# Substitutions in a nanobody against a Bacillaceae terminase

The target is a terminase from Bacillaceae, possibly a single domain of it: MEMDDKKARAAQTRKLNKIRKDEHEKIVGLLKAIGTYSTSLTPLIETYLDAYVVYTVMYEEWRNDGFQATIMYINKAGHENEMKHPLAQQVADWNSKISKLLELLGLTPKLQKMVNGSTPKSTDKIQAFTQKWAKK

The starting nanobody, numbered sequentially along the chain: QVQLQESGGGLVQAGGSLRLSCAASGSTFSDNINGWYRQAPGKQRELLASILSAVLTDYADSVKDRFTISRDNAKNTVYLQINSLKPEDTAVYYCNSFPIEGGSSSGSYWGQGTQVTVSS

The two are predicted to dock like this:
């Protein structure tokens, strides 16, 4: 247990560091390509990267849970009920936050789509979740 | 193993305020996403606010002008300040913690909830 947890935490840390590094290179590359990169953007870039890593972890956990829009909840009376998947709610909200951070970096919606090109699948799943619950 | 304990709920008149607290044992909040949810009878559990850091917070549109999430890492405690309370805010409020760097043993943790009742 203790040794397995240590190995798992180390592997997760390496994965998160790689996710962050890859996205950092993408963002800096895009900013340079449109001619707006400056070291003065570093605090905003770091904030974006922190949000992006959080979003990615939560998205992957929701994926591992089958992208379910609902979960079954047993109330105090012992009855099963459907409820909004709590992690999907977080994923949707943090997706909106990273979009706003990208706009603050001066990246247009088209460029945001290009930056998130490896995440069109995440947008589709978030849209399906939002549509399911928006009709209520 | 992480355990979460909410407190600070109770009965309050409309227009009043409460400060909800969520204390953790067994882990620190500094590596976690923390959220506050609520569930009224017959309604879905809804996300109200989440926090990763002092500069990375998010709110549901319905509460963003009235609720404030914060975290005191030294006390391992997350707070939700809930102001200008309305009868429709009556619900059980739940604290949630999701470890970002927890590895394969990670998962979402929930408190037992604290009742907030707003009388008109």
């Amino acid at each position: 247990m203790e040794m397995d947890d240590k190995k798992a935490r180390a592997a997760q840390t390496r994965k998160l560091n790689k996710i962050r590094k890859d996205e950092h290179e993408k963002i800096v590359g895009l900013l340079k390509a449109i001619g707006t990169y400056s070291t003065s953007l570093t605090p905003l870039i770091e904030t974006y990267l922190d949000a992006y890593v959080v979003y990615t972890v939560m998205y992957e956990e929701w994926r591992n849970d089958g992208f379910q829009a609902t979960i079954m909840y047993i109330n105090k009376a012992g009855h099963e009920n459907e409820m909004k998947h709590p992690l999907a709610q977080q994923v949707a909200d943090w997706n909106s936050k990273i979009s706003k951070l990208l706009e603050l970096l001066g990246l247009t919606p088209k460029l945001q789509k290009m930056v998130n090109g490896s995440t069109p699948k995440s947008t589709d799943k978030i849209q399906a979740f939002t549509q399911k619950w928006a009709k209520k | 193993q992480v355990q979460l304990q909410e407190s600070g709920g109770g009965l309050v008149q409309a227009g009043g305020s409460l400060r909800l607290s969520c204390a953790a044992s067994g882990s620190t909040f500094s590596d976690n996403i923390n959220g506050w949810y609520r569930q009224a009878p017959g309604k879905q559990r809804e996300l109200l606010a989440s926090i990763l850091s002092a500069v990375l917070t998010d709110y549901a549109d319905s509460v963003k002008d009235r609720f404030t999430i914060s975290r005191d890492n030294a006390k391992n405690t997350v707070y939700l300040q809930i102001n200008s309370l309305k009868p429709e805010d009556t619900a059980v409020y739940y604290c949630n913690s999701f470890p970002i760097e927890g590895g394969s043993s990670s998962g979402s943790y929930w408190g037992q909830g604290t009742q907030v009742t707003v009388s008109s």

All structures and changes in binding described here are computed predictions, not laboratory measurements.

## Design 1: I33→L + S50→F

In the binder, I33 of CDR1 rests against target V54 and W94, while S50 of CDR2 hydrogen-bonds to the same tryptophan. The variant is predicted to be a far weaker binder than the starting nanobody, which remains the current lead. It cannot be placed reliably on the target, so there are no new contacts to read. A phenyl ring may be too much for a space that holds a serine, though the leucine could also contribute.

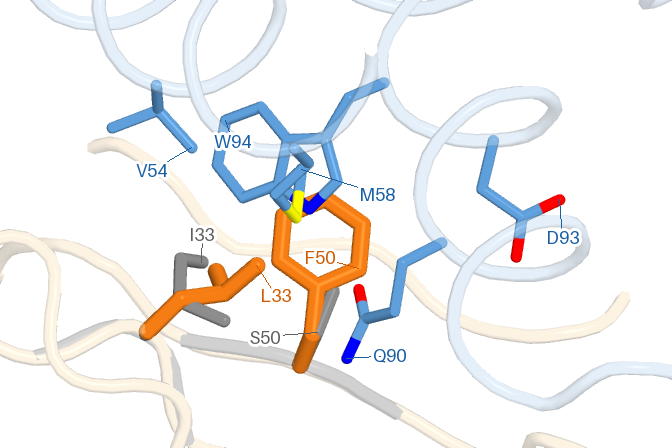
I33→L + S50→F overlaid on the lead's pose near target V54 and W94, with old side chains gray, new ones orange and target residues blue. Each close-up shows one of several predicted models, with close polar atoms joined by dashes; only those that persist from model to model count as bonds in the text.

## Design 2: T57→K + I100→F

Binder T57 hydrogen-bonds through its backbone to target K97, and I100 in CDR3 lies against target V54 and V57. Carrying both substitutions, the nanobody is expected to attach much less firmly, and its position becomes uncertain. The new lysine might repel K97, or the phenylalanine might fit poorly against the valines.

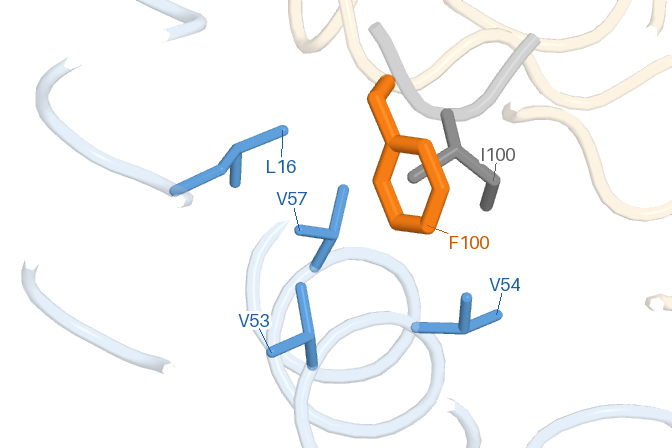
I100→F beside target L16, V53, V54 and V57.

## Design 3: L56→H + G102→K

L56 in the binder's CDR2 nestles among target T47, D50, A51 and W94, whereas G102 in CDR3 only grazes target R9. Compared with the current lead, the pair is predicted to reduce affinity sharply. No dependable binding mode emerges. Histidine is plausibly too polar for the leucine's niche, and a lysine near R9 could add repulsion.

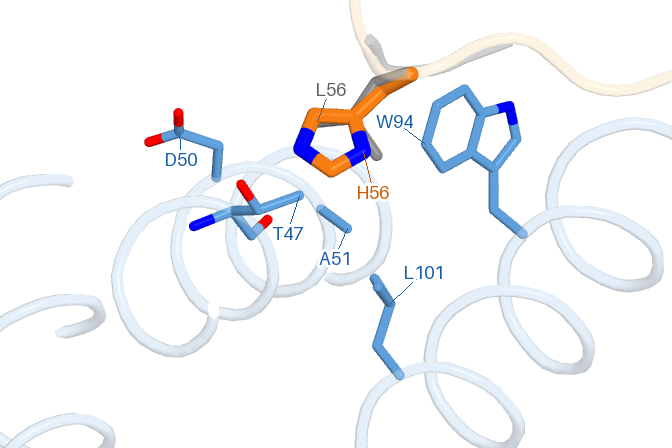
L56→H overlaid on the lead's pose, among target T47, D50, A51 and W94.

## Design 4: I33→L + L52→D

Binder I33 and L52 both lean on target V54 and W94, and L52, in CDR2, also meets target D50. These substitutions are predicted to leave the nanobody a much poorer binder, with no well-defined placement. The aspartate is a natural suspect, since it removes hydrophobic surface and brings a negative charge toward D50, but it is not tested alone.

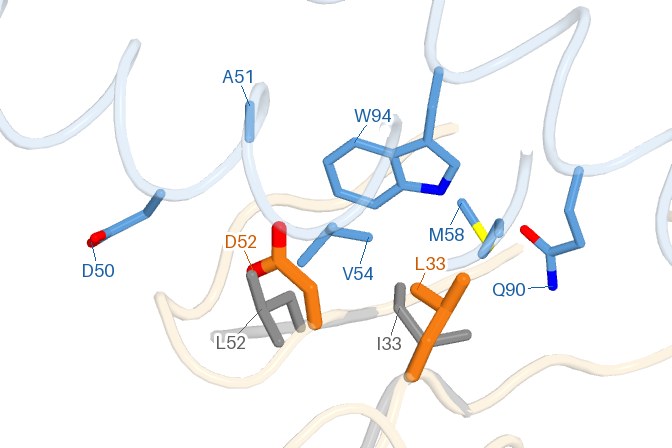
I33→L + L52→D superposed on the lead's pose, with target D50, V54 and W94.

## Design 5: L52→I + L56→V

Together these CDR2 leucines cover target W94 and the helical surface formed by T47, D50, A51 and V54. Modelled binding deteriorates severely, and the complex is no longer predicted with confidence. Both replacements are hydrophobic, but they branch closer to the backbone, and valine is shorter. That suggests this patch selects for shape as well as greasiness.

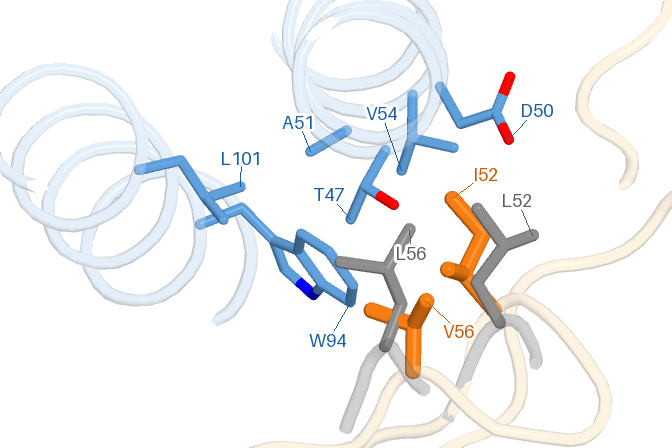
L52→I + L56→V overlaid on the lead's pose, with target T47, A51, V54 and W94.

## Design 6: L56→W + G103→R

Binder L56 sits between target A51, W94 and their neighbours, while G103 in CDR3 brushes target A8, R9 and Q12. With these substitutions, the nanobody is expected to bind far less tightly. Its orientation is unresolved, so the cause is a guess: tryptophan may overfill the leucine's site, and arginine may be unwelcome beside R9.

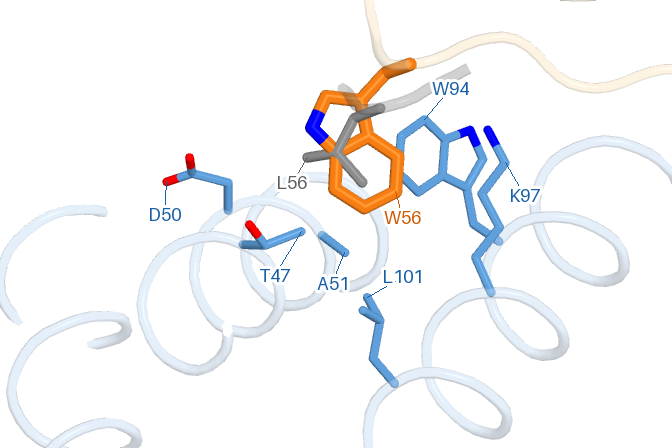
L56→W among target T47, D50, A51, W94 and K97.

## Design 7: G102→N + S105→E

In the binder's CDR3, G102 makes glancing contact with target R9, and S105 has no consistent partner. The variant is computed to be neither appreciably stronger nor weaker than the current lead, and it is not carried forward. N102 still only skims R9, and E105 finds nothing lasting to hold. Both side chains probably remain largely in solvent.

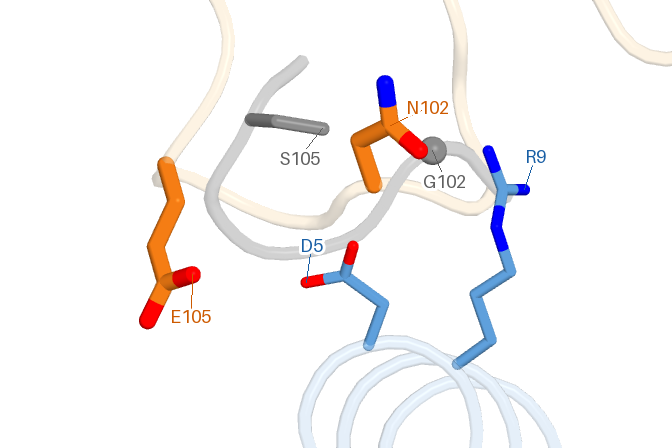
G102→N + S105→E with target D5 and R9.

## Design 8: I33→Q + L56→Q

Binder I33 and L56 both touch target W94, with I33 also reaching V54 and L56 reaching T47, D50 and A51. Carrying the glutamines, the nanobody is predicted to attach much less firmly and has no trustworthy placement. The likely cost is burying polar amides against a largely nonpolar surface, although the positions cannot be judged separately.

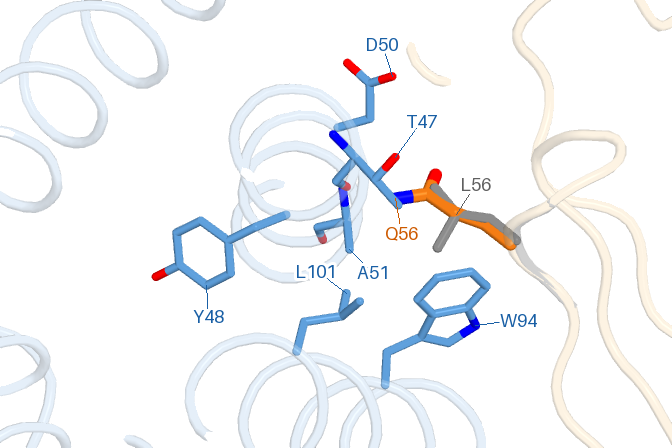
L56→Q superposed on the lead's pose, near target T47, D50, A51 and W94.

## Design 9: I33→M + F98→W

F98 in the binder's CDR3 lies against target V57, M58, E61 and L87, and binder I33 against V54 and W94. The pair is predicted to reduce affinity, plainly though less drastically than the earlier losses. The binding geometry is again uncertain. Keeping hydrophobic character may soften the damage, while a longer chain or a larger ring could still disturb the fit.

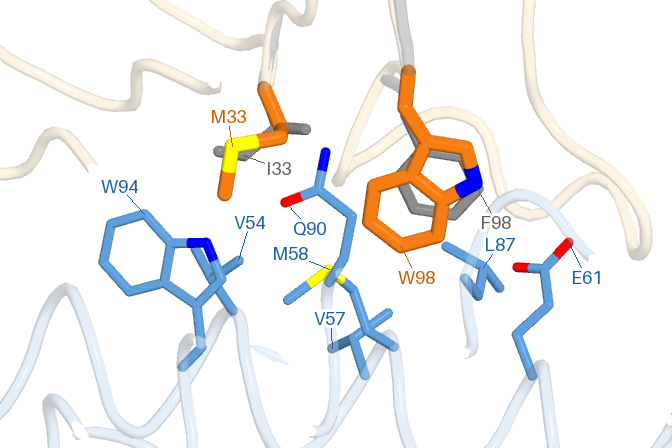
I33→M + F98→W with target V54, V57, M58, L87 and W94.

## Design 10: S50→Y + G102→Y

Binder S50 forms a hydrogen bond with target W94, and G102 sits at the fringe of target R9. Against the current lead, the tyrosines are predicted to make a far poorer binder, without a reliable docked position. Both designs with an aromatic ring at position 50 fare badly, which hints at crowding, but each includes a second substitution.

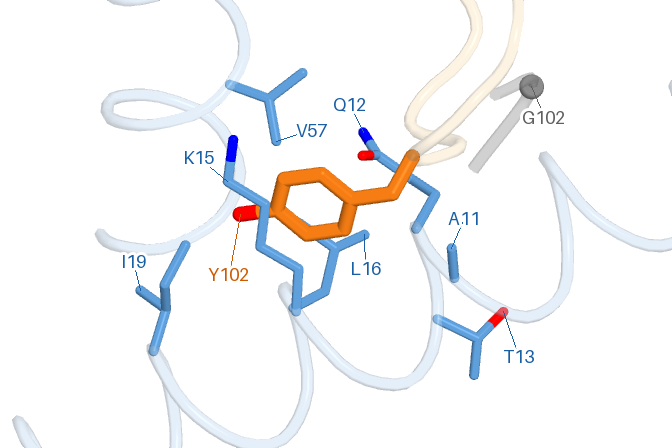
G102→Y overlaid on the lead's pose, near target Q12, K15 and L16.

## Design 11: L56→P + D58→E

In CDR2, binder L56 occupies its niche beside target W94, and D58 lies close to the like charge of target D93. Computed binding worsens greatly, leaving no clear arrangement to inspect. Proline shortens the side chain's reach and may distort the backbone, while glutamate retains the negative charge near D93.

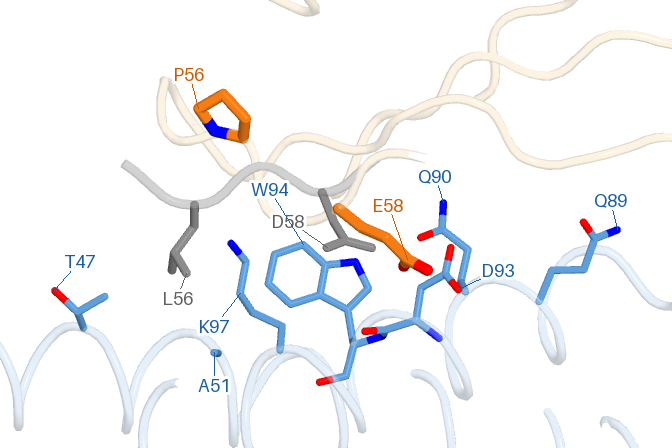
L56→P + D58→E superposed on the lead's pose, with target A51, D93, W94 and K97.

## Design 12: L56→W + E101→Y

Binder L56 contacts target T47, D50, A51 and W94, while E101 in CDR3 lightly touches target R9, Q12, T13 and L16. With this pair, the nanobody is expected to bind much less tightly, and its placement is doubtful. The tryptophan is shared with design 6, so excess bulk at position 56 is the simplest reading.

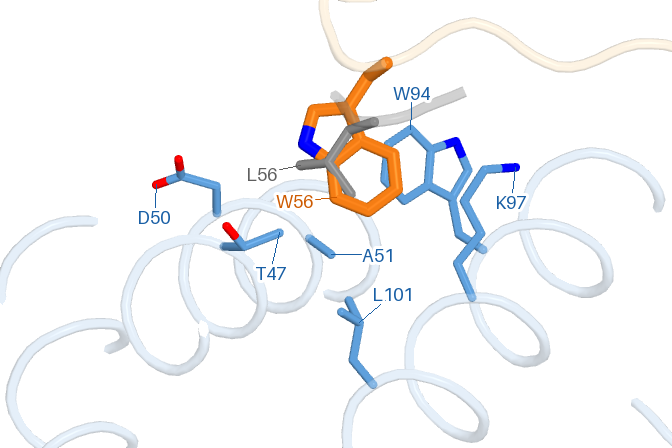
L56→W surrounded by target T47, A51, W94, K97 and L101.

## Design 13: D58→N

Binder D58 holds its carboxylate near that of target D93, and asparagine is a neutral residue of almost the same shape. The variant is predicted to be by far the stronger binder and becomes the current lead.

N58 now settles against target D93 and K97, most likely because the repulsion is gone. Elsewhere, binder L56 reaches K97 and framework Q39 gains a hydrogen bond to target Y73. Binder L47 loses contact with D93, and S50 gives up its hydrogen bond to W94, so that bond appears dispensable.

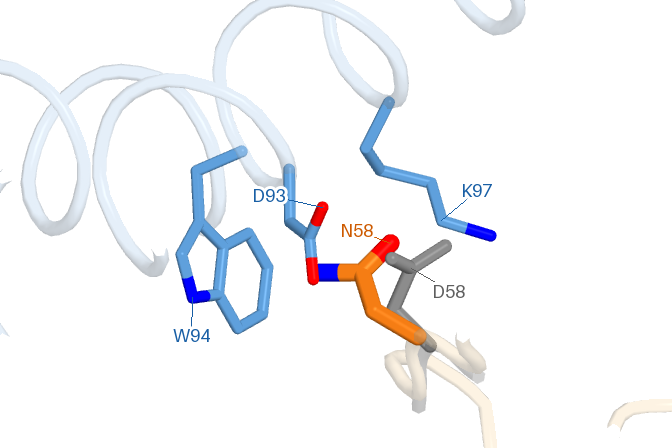
D58→N beside target D93, W94 and K97.

## Design 14: N58→K

In the current lead, binder N58 rests against target D93 and K97. Carrying lysine there, the nanobody is predicted to attach far less firmly, and no convincing complex forms. One might expect a salt bridge to D93, but the long, positive side chain would also approach K97. Repulsion or crowding probably outweighs any attraction.

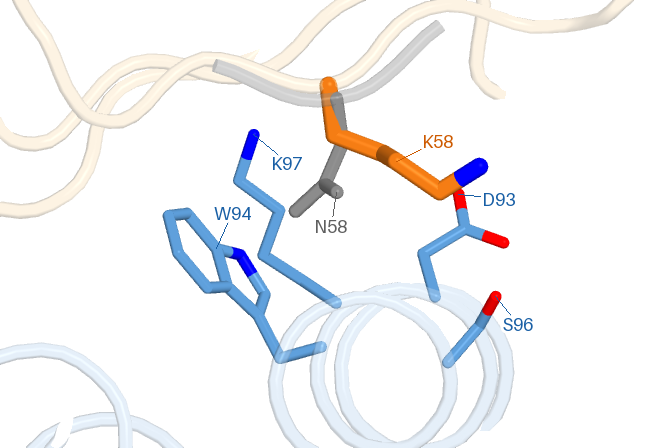
N58→K with target D93, W94, S96 and K97.

## Design 15: F29→I + N58→S

Binder F29, in CDR1, makes no persistent contact with the target, while N58 meets target D93 and K97. Relative to the current lead, the pair is predicted to lower affinity, so N58 stays.

S58 touches target W94 instead, binder L56 loses K97, and I29 remains disengaged. In the framework, Q44 shifts its packing from target M83 to K84, and W110 picks up M83. Serine may be too short to stand in for asparagine, though an indirect effect of I29 on CDR1 is also possible.

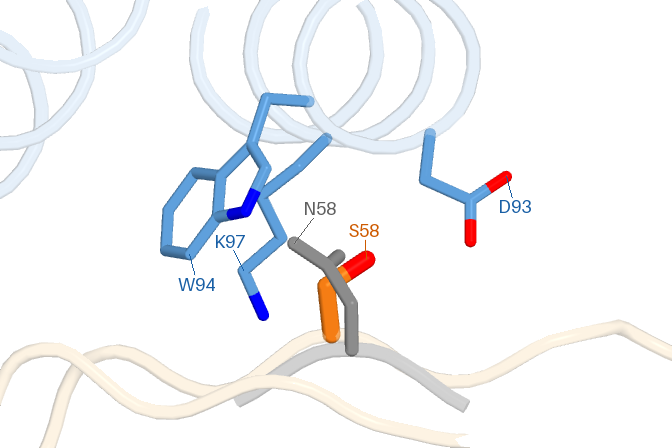
N58→S near target D93, W94 and K97.

## Design 16: E101→Y + S108→Y

In the current lead's CDR3, E101 hydrogen-bonds to target T13, and S108 has no stable partner. The tyrosines are predicted to make the nanobody a better binder, and both are carried forward.

Y101 trades the hydrogen bond for packing against target T13 and L16, and Y108 lies on target P86 and L87. Each ring seems to cover additional nonpolar surface, so neither can take sole credit. E101→Y also appears in design 12, which strengthens the suspicion against the tryptophan there.

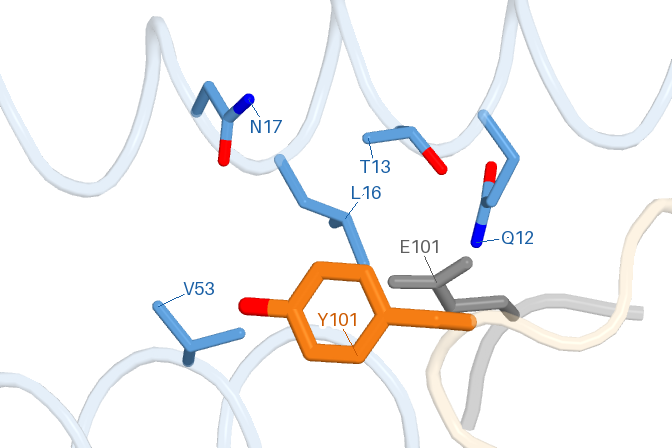
E101→Y beside target Q12, T13 and L16.

## Design 17: I100→L + S105→G

Binder I100 sits on target V54 and V57, while S105 still makes no lasting contact. Predicted binding improves, and this variant becomes the current lead.

L100 keeps both valines, reaches target L16 and forms a backbone hydrogen bond to Q12. The backbone of G105 bonds to target E61. Binder S104 and Y37 gain hydrogen bonds to target N64 and Q90 respectively, and Y101 now leans on R9. Leucine's different branching and glycine's flexibility may together let CDR3 seat more closely.

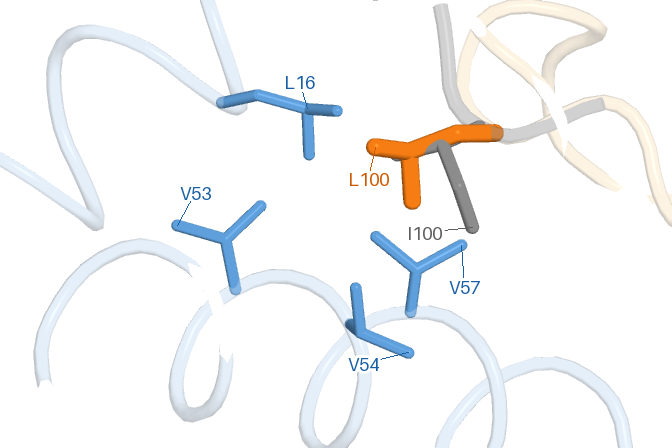
I100→L among target L16, V53, V54 and V57.

## Design 18: S104→N

Binder S104, in CDR3, hydrogen-bonds to target N64. With asparagine there, the nanobody is expected to bind about as tightly, and the current lead keeps its serine. N104 bonds to the same partner, suggesting that either small polar side chain can do the job.

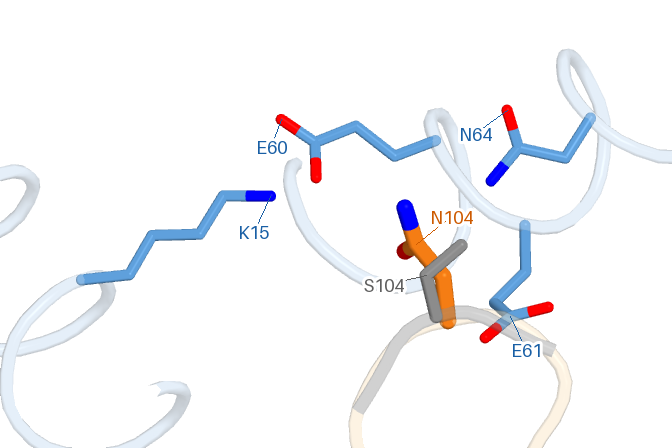
S104→N with target K15, E60, E61 and N64.

## The final design and what the target favors

The best overall is design 17, which carries D58→N + I100→L + E101→Y + S105→G + S108→Y. Its interface is modelled with confidence, and it is predicted to bind far better than the starting nanobody.

Its sequence: QVQLQESGGGLVQAGGSLRLSCAASGSTFSDNINGWYRQAPGKQRELLASILSAVLTNYADSVKDRFTISRDNAKNTVYLQINSLKPEDTAVYYCNSFPLYGGSGSGYYWGQGTQVTVSS

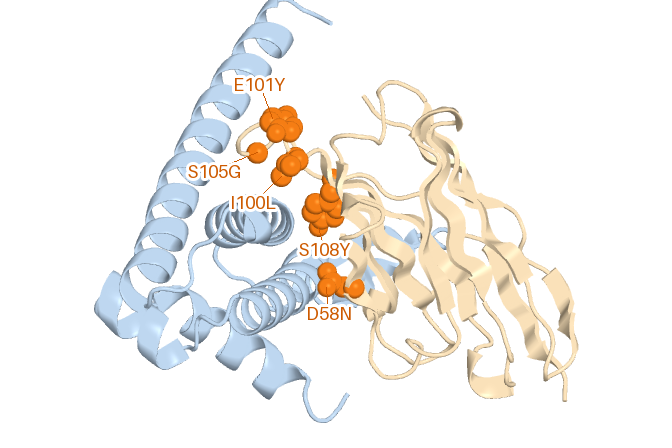
The whole final complex, with the target pale blue, the binder pale orange and side chains that differ from the start as orange spheres.

The predictions favor a closely fitted hydrophobic centre. Binder I33, L52 and L56 gather around target W94 and the helix bearing A51 and V54, while F98 covers target V57, M58 and L87. Every design that alters one of these residues loses predicted affinity, even with conservative replacements. Those substitutions all come in pairs, so individual blame is uncertain, but the prudent course is to keep the original residues and leave position 50 small.

The clearest single preference is at binder position 58, next to target D93 and K97. Neutral asparagine is strongly favored there over both aspartate and lysine.

CDR3 offers more room for change. The predictions favor leucine at 100 together with glycine at 105, and tyrosines at 101 and 108 that extend coverage toward target L16 and P86. Serine and asparagine serve about equally at 104. The framework also takes part: binder Y37, Q39, Q44, R45, L47 and W110 engage target Y73, W133 and the stretch from M83 to Q90, although no substitution tests them.

Overall, the predictions favor preserving the aliphatic fit around target W94, avoiding extra bulk or charge there, and adding new contacts at the edges through CDR3.